Mutational analysis of an antibody Fv against a DUF504 domain-containing protein

The target is an archaeal DUF504 domain-containing protein: MKNPKTARDTLLKIFWVMGSLSDVIIEILHRGAPGDVKRIRGEDIRRVGKHWLETYSSSDIPYHRVLRIYYKGKLVFSRLKDDIVVDINELLRKDSEDP

The starting Fv, numbered sequentially along each chain, is: VH: EVQLVESGGGLVQPGGSLRLSCAASGFDFIISYMNWVRQAPGKGLEWVGEISPELDGGTTHYAESVKGRFTISRDDSKNSLYLQMNSLKTEDTAVYYCARPGDGITYIGGQIVYTPPWGQGTTVTVSS VL: DIVMTQTPLSLSVTPGQPASISCKSSQSLLDSDGRIYLNWVLQKPGQSPQRLIYEASKRDSGVPDRFSGSGSGTDFTLKISRVEAEDVGVYYCMQILKGFTFGQGTKLEIK

Folding the sequences together gives this model.
């Protein structure tokens, strides 16, 4: 798979290669927040579960509410058709090969 | 530029029907929780109902005063919100506005950018 | 349902004097995300409503600094330090946490 097609697979790929989600920002659908979107740092994710993300600070997040995932500031997953998404596999290859 | 433009208002007799439209531009309509709010002449603002994004189920909720008579729908391909009003009563006479909960704030390039929250409204008059 | 109770319903103020409007919600408007889902909206005569304050205390762009909002949880206040003629209209507090709910409105007039 050149690029994971789901939010869950994207997060699992990052975790598997890097050992953490500390460089990840997730935008989720959140009614009433600015633009109806809330940003979640990867450090707040306790577990990438089968049906939802588990967080330290709040309720579990169903994957259908995950709009965008950023890795080191680059957009690597989006549900929005007009977004330009960077290939996560290329970014992770560079980072895993760093001397 | 962010805009919300309401249309479709007019004069209608009690028991009649009318369909309002709200054309949206300049923001991510497809992820927005869209609302109808109304104001009767000389009265305060009153919430009518909300429709969630299709991603969040496209569910609708209504004020008790309009349940069973009004239907909210959306067409994301046209960035448009609709209010179908049936069995109209004289107390439904009002200016109708569309709005969103997070209105006035959006993200562009990682910065919060301020957007206008309210349109001009469209007037519905229910009278014999 | 979240009920918003606004006082006073009418306020007549001499130009240059302060004004204060109180708003109480039946449930806390502080969400787990740390945000307060309370807005203040002004409707000037013959105009559409416009937002003045969001998140209880944050002024919208272009709102003069004589307007200030405060409060947390269930008790909120909008203050105008020196009322000017252009401030006349109806002020509403508005919760956006669950649906929309408006206070009854406070009509501000100049003596």
């Amino acid at each position: 798979m050149k690029n994971p097609k789901t939010a869950r697979d994207t997060l699992l790929k990052i975790f598997w290669v890097m050992g953490s989600l500390s460089d990840v920002i997730i935008e989720i659908l959140h009614r009433g927040a600015p633009g109806d979107v809330k940003r979640i740092r990867g450090e707040d994710i306790r577990r990438v579960g089968k049906h939802w993300l588990e967080t330290y600070s709040s309720s579990d997040i169903p994957y259908h509410r995950v709009l965008r995932i950023y890795y080191k500031g680059k957009l690597v997953f989006s549900r929005l058709k007009d977004d330009i998404v960077v290939d996560i596999n290329e970014l992770l290859r560079k980072d895993s090969e760093d001397p | 530029e962010v805009q919300l433009v309401e249309s479709g208002g007019g004069l209608v007799q009690p028991g009649g029907s009318l369909r309002l439209s709200c054309a949206a531009s300049g923001f991510d309509f497809i992820i927005s929780y869209m609302n109808w709010v109304r104001q009767a002449p000389g009265k305060g603002l009153e919430w009518v109902g909300e429709i969630s994004p299709e991603l969040d189920g496209g569910t609708t909720h209504y004020a008790e005063s309009v349940k069973g008579r009004f239907t909210i729908s959306r067409d994301d391909s046209k960035n448009s919100l609709y209010l179908q009003m049936n069995s109209l009563k004289t107390e439904d006479t009002a200016v109708y506005y569309c709005a969103r909960p997070g209105d006035g704030i959006t993200y562009i390039g990682g910065q919060i950018v301020y957007t206008p929250p309210w349109g001009q409204g469209t007037t519905v008059t229910v009278s014999s | 349902d979240i009920v918003m109770t606004q006082t006073p319903l009418s306020l007549s103020v001499t130009p240059g004097q302060p004004a204060s409007i109180s708003c109480k919600s039946s449930q806390s408007l502080l969400d787990s995300d740390g945000r307060i889902y309370l807005n203040w909206v002004l409707q000037k005569p013959g105009q559409s409503p416009q937002r003045l304050i969001y998140e209880a205390s944050k002024r919208d762009s272009g709102v003069p600094d004589r307007f200030s909002g405060s409060g947390s949880g269930t008790d909120f206040t909008l203050k105008i330090s020196r009322v000017e003629a252009e401030d006349v209209g109806v002020y509403y507090c508005m919760q956006i946490l669950k649906g929309f709910t408006f206070g009854q409105g406070t009509k501000l007039e100049i003596k």

All structures, and all judgments of whether a mutation strengthens, weakens or preserves binding, are computed rather than measured.

Predicted binding with VH D56H worsens sharply, and the starting design remains the current lead. VH Asp56, in CDR-H2, forms a salt bridge with Arg65 in a target helix. The variant cannot be placed reliably, but a largely neutral histidine probably forfeits this charge pairing.

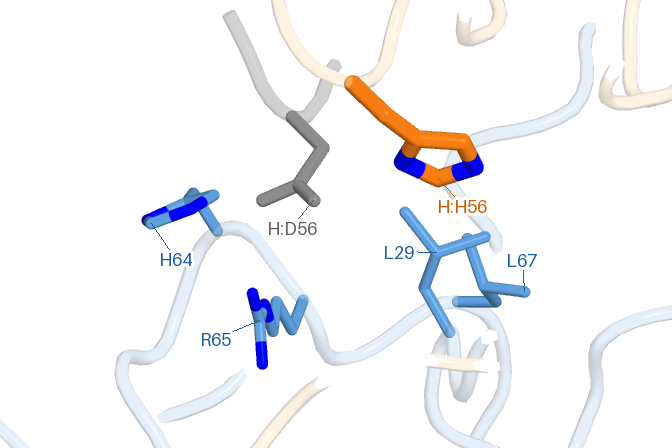
VH D56H overlaid on the earlier pose, with the old side chain gray, the new one orange, and target residues, including His64 and Arg65, blue. Each close-up shows one of several predicted models, with close polar atoms joined by dashes; the description keeps to bonds found in a majority of the models.

In the VH L55I variant, predicted recognition of the target is essentially unchanged, and leucine stays. This CDR-H2 leucine rests against target His64 and Arg79, whereas isoleucine keeps only His64. A new salt bridge between VH Asp28 and target Arg68 may offset the loss.

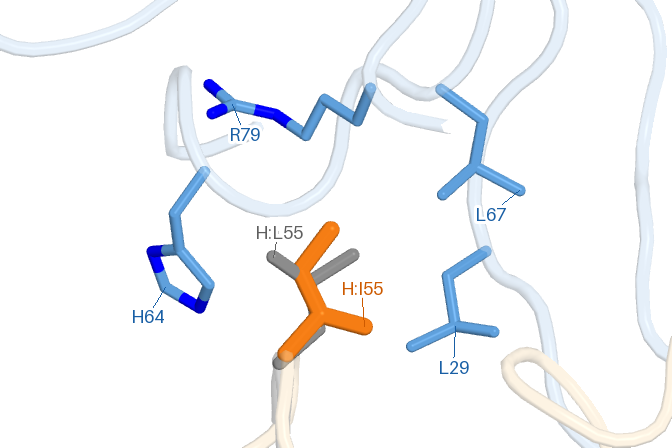
VH L55I beside target Leu29, His64, Leu67 and Arg79.

The binder carrying VH G102F and VL F100E is predicted to fall far below the current lead and is dropped. The CDR-H3 glycine grazes the target loop from Gly32 to Asp36, and the CDR-L3 phenylalanine grazes target Arg31. No dependable model of the variant complex emerges, so either the added bulk or the new charge could be responsible.

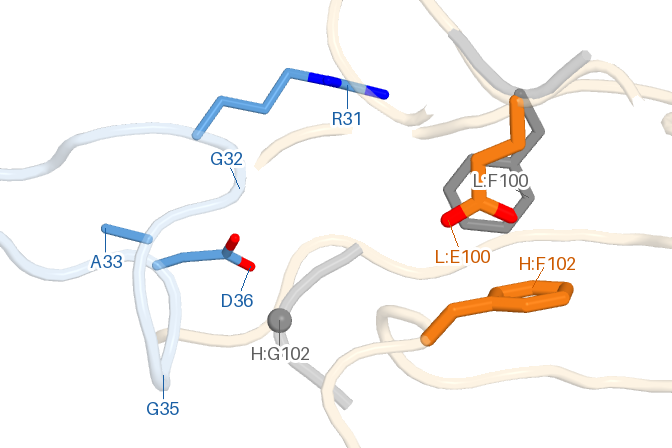
VH G102F and VL F100E overlaid on the earlier pose, near target Arg31, Gly32 and Asp36.

The next mutation is VH I31H, in CDR-H1. Predicted affinity is maintained, and the lead stands. Isoleucine contacts target Leu29 and Leu67, while histidine contacts Leu67 and Leu80, suggesting that this hydrophobic patch accepts either shape. VH Asp28 also reaches target Leu80, while VL Asp33 leaves target Lys38.

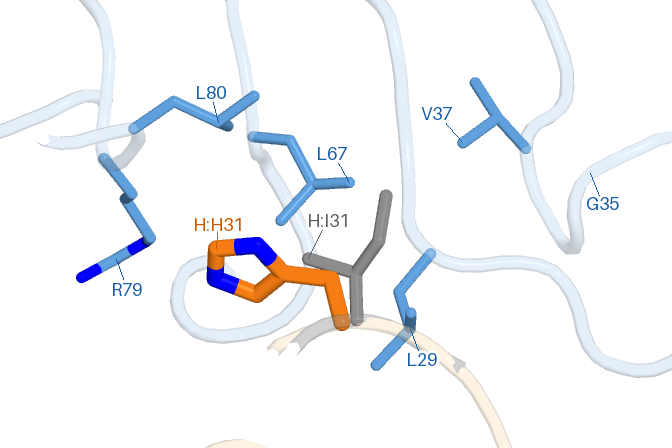
VH I31H among target Leu29, Val37, Leu67 and Leu80.

With the current lead as the baseline, VH P101A raises predicted affinity and is carried forward. The CDR-H3 proline lies against target Arg31 and Asp36; alanine retains only Arg31, and VH Asp28 gains a salt bridge to target Arg68. A smaller, less constrained residue may let the loop settle more comfortably.

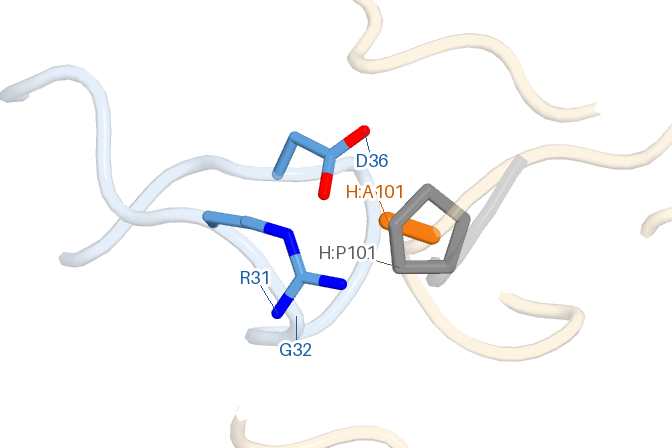
VH P101A beside target Arg31, Gly32 and Asp36.

Computed binding with VH Y33H and VL R35F worsens, and neither is kept. In CDR-H1, histidine preserves tyrosine's contacts with target Arg31 and Asp36, adding packing against Leu29 and another hydrogen bond to Asp36. In CDR-L1, phenylalanine trades arginine's contact with target Pro34 for His30, Ala33 and Lys38. Meanwhile, VL Asp33 and VL Tyr37 lose their packing against target Lys38 and Gly32, respectively. The pairing leaves the cause unresolved.

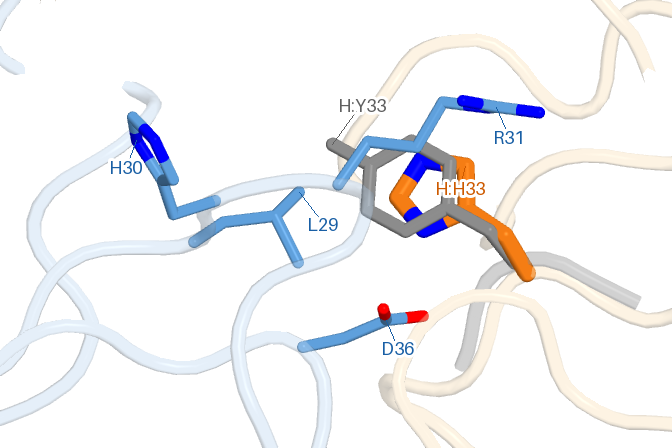
VH Y33H with target Leu29, His30, Arg31 and Asp36.

In the variant combining VH D103S and VL G99L, predicted recognition is better, and both mutations enter the lead. The CDR-H3 aspartate has no stable partner, whereas serine brushes target Gly32 through Gly35. The CDR-L3 leucine retains glycine's backbone hydrogen bond to target Arg31, and VL Arg35 gains contact with target Ala33. Removing a charge or stiffening CDR-L3 might help, but the effects cannot be separated.

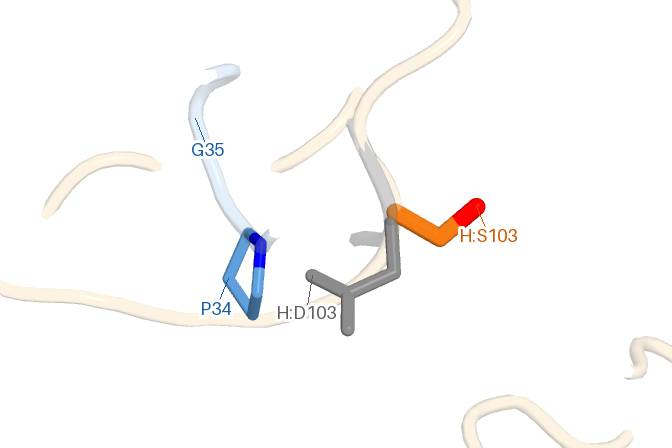
VH D103S near target Pro34 and Gly35.

The binder carrying VH G109W and VL L99Q matches the current lead in predicted binding and is not adopted. The CDR-H3 glycine skims target Glu27, Arg68 and Tyr70, while tryptophan finds no lasting contact. Glutamine loses the backbone hydrogen bond to target Arg31, but neighboring VL Lys98 forms one, which may compensate.

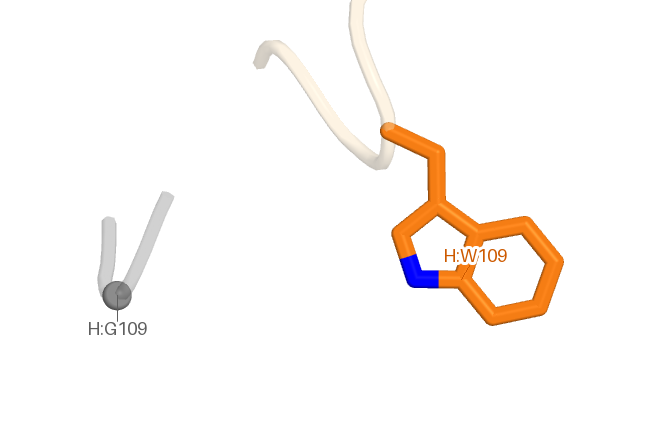
VH G109W, with the earlier binder overlaid on the new pose.

Another variant introduces VH A101Y. Predicted affinity worsens, so alanine stays. Tyrosine gives up the packing against target Arg31 and only grazes Gly32, while VH Gly102 loses its backbone hydrogen bond to target Asp36. Despite some new packing elsewhere, the ring seems too large for a site where alanine also outperforms proline.

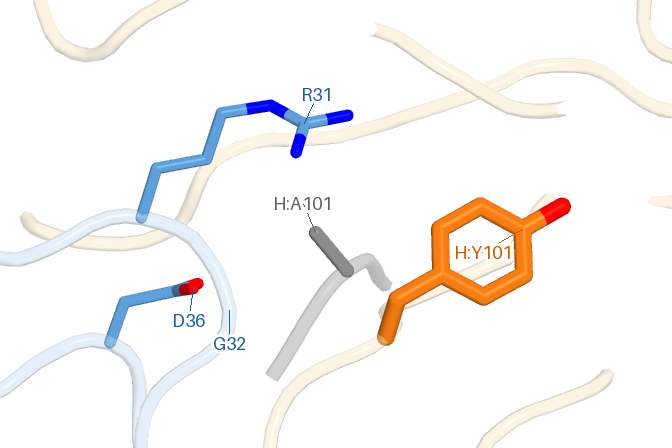
VH A101Y beside target Arg31, Gly32 and Asp36.

Relative to the current lead, VH T106I keeps predicted affinity at baseline and is not retained. This CDR-H3 threonine sits against target Pro34, which isoleucine touches only lightly, and VH Leu55 parts from target Leu29. Neither contact appears decisive.

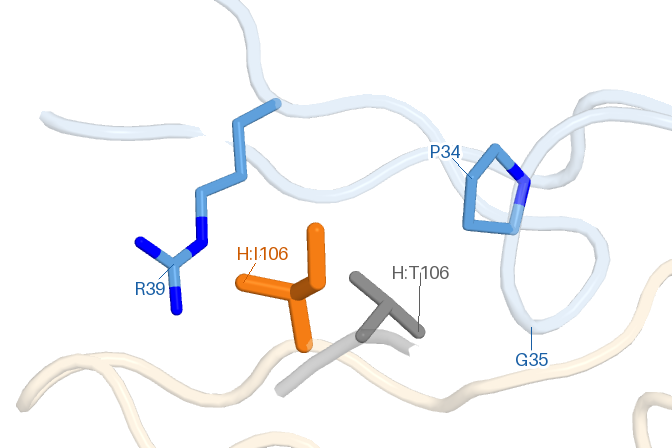
VH T106I near target Pro34, Gly35 and Arg39.

Modelled binding with VH S103I and VH T106W worsens, leaving the lead unchanged. Isoleucine presses against target Pro34 where serine only brushes the loop, and tryptophan replaces threonine's contact with target Pro34 by one with Gly35. VH Leu55 again loses target Leu29. The larger hydrophobic residues may fit this turn poorly, although the contacts offer no clear explanation.

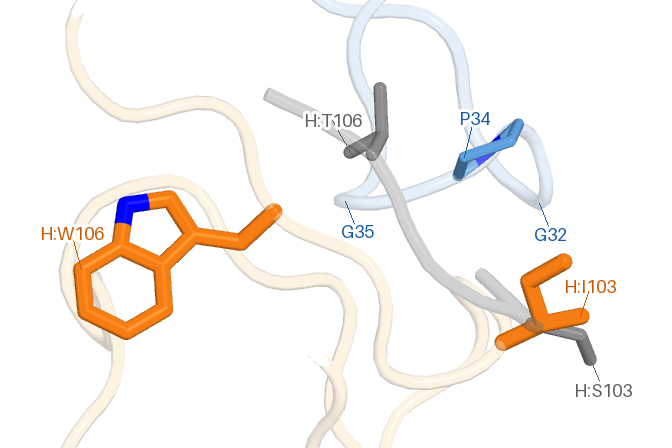
VH S103I and VH T106W with target Gly32, Pro34 and Gly35.

In the VH G57F variant, predicted recognition is better, making it the current lead. The CDR-H2 glycine makes no persistent contact, but phenylalanine reaches His64 on the target helix. Packing between the rings plausibly explains the gain. Nearby, VH Pro53 replaces VH Leu55 against target Leu29.

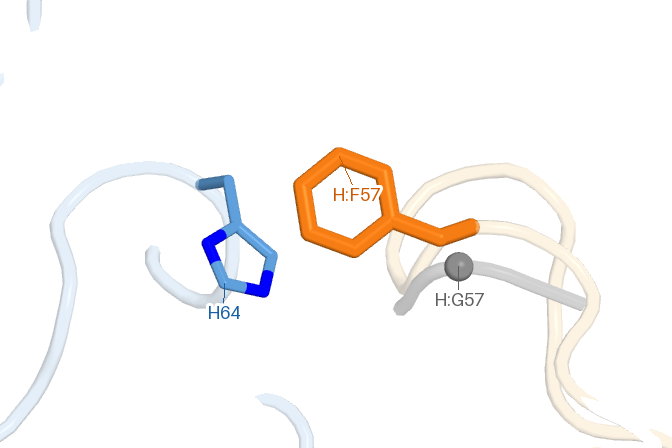
VH G57F beside target His64.

The binder carrying VL F100M is expected to bind about as well as the current lead, so phenylalanine remains. Both side chains merely skim target Arg31, consistent with a site that accepts either nonpolar residue. Elsewhere, VH Leu55 gains a backbone hydrogen bond to target Arg79, and VL Asp33 loses packing against target His30.

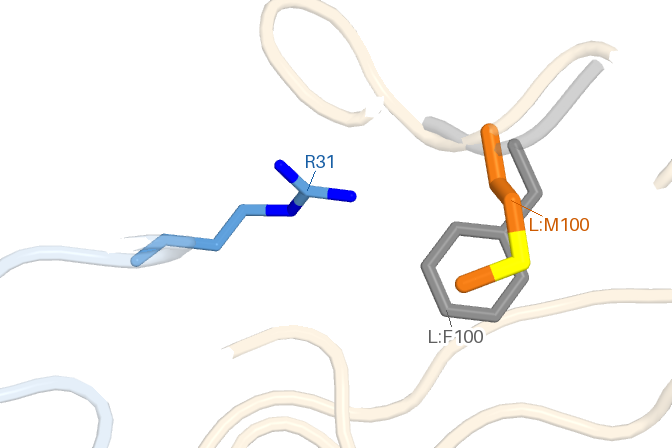
VL F100M beside target Arg31.

VH Y33H is then examined alone. Predicted affinity worsens, and tyrosine is retained. Histidine again adds contact with target Leu29 and a hydrogen bond to Asp36, but no longer packs against Asp36. VH Ile31, Arg100 and Thr106 also lose packing against target Leu29, Gly35 and Pro34, respectively, although other contacts form. The larger tyrosine ring may seat the target loop in a way that extra hydrogen bonds cannot replace.

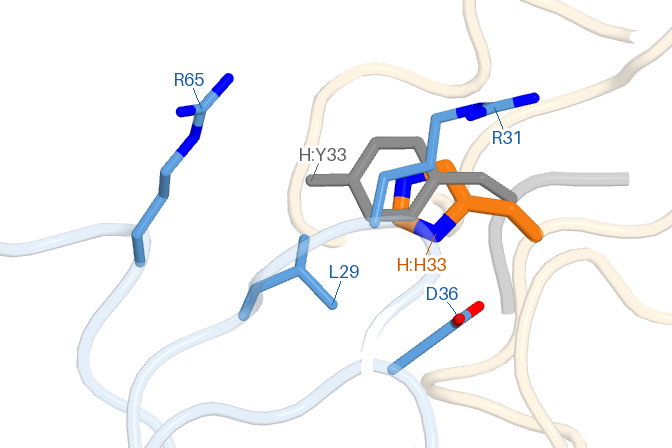
VH Y33H with target Leu29, Arg31, Asp36 and Arg65.

Against the current lead, VL R35K with VL Y37W lowers predicted affinity, and the pair is set aside. Arginine lies against target Ala33 and Pro34, whereas lysine scarcely reaches Ala33. Tryptophan extends tyrosine's packing from target Gly32 to His30 and Ala33 but loses its hydrogen bond to His30. VL Asp33 also abandons target His30 and forms a salt bridge with target Lys38. Disruption of this CDR-L1 network is a likely cause, though neither mutation is isolated.

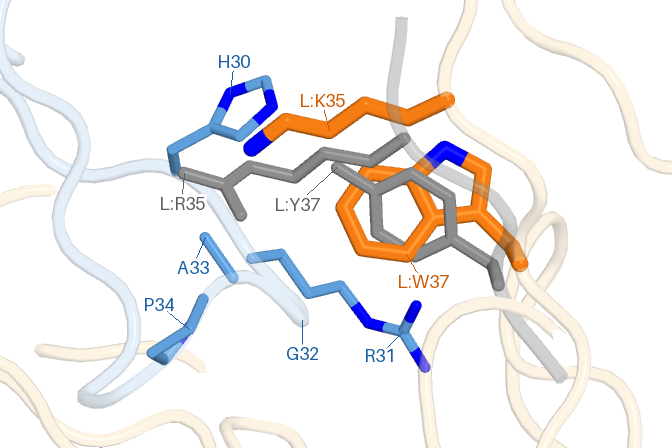
VL R35K and VL Y37W along target His30 through Pro34.

The best design overall carries VH G57F, P101A and D103S together with VL G99L. It has a confidently modelled interface and is predicted to bind far better than the starting Fv. Its sequence is: VH: EVQLVESGGGLVQPGGSLRLSCAASGFDFIISYMNWVRQAPGKGLEWVGEISPELDFGTTHYAESVKGRFTISRDDSKNSLYLQMNSLKTEDTAVYYCARAGSGITYIGGQIVYTPPWGQGTTVTVSS VL: DIVMTQTPLSLSVTPGQPASISCKSSQSLLDSDGRIYLNWVLQKPGQSPQRLIYEASKRDSGVPDRFSGSGSGTDFTLKISRVEAEDVGVYYCMQILKLFTFGQGTKLEIK

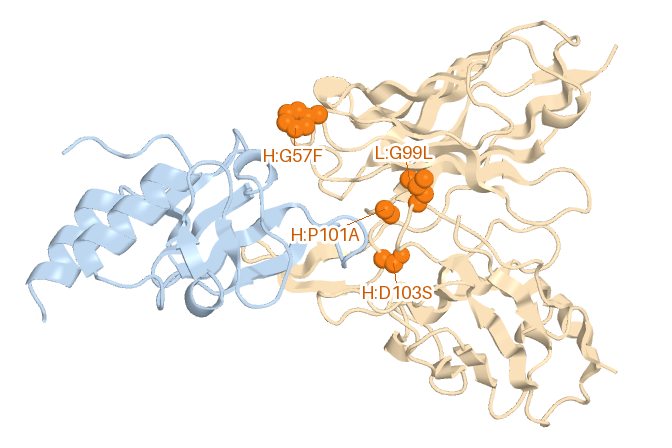
The final complex, with the target pale blue, the binder pale orange and the mutated side chains as orange spheres.

The predictions favor a binder that surrounds the target loop from His30 to Asp36 with complementary charges and close packing. VH Glu50 pairs with target Arg31, VH Arg100 pairs with target Asp36, and VH Tyr33 lies against both target residues. The backbone at VL Ile96 and Leu99 also holds target Arg31, while VL Asp33 and Tyr37 hydrogen-bond to target His30 and VL Arg35 covers target Ala33 and Pro34. Beside this loop, CDR-H3 appears best served by small residues: VH Ala101, Gly102 and Ser103. At the target helix, the models favor an acid at VH position 56 for Arg65 and an aromatic ring at VH position 57 for His64. VH positions 31, 55 and 106 supply packing but tolerate some change. The predictions argue against histidine at VH 33 or 56 and tyrosine at VH 101. Less certainly, because these mutations come in pairs, they also disfavor bulk at VH 102 or 103, tryptophan at VH 106, an acid at VL 100, and replacement of VL Arg35 or Tyr37.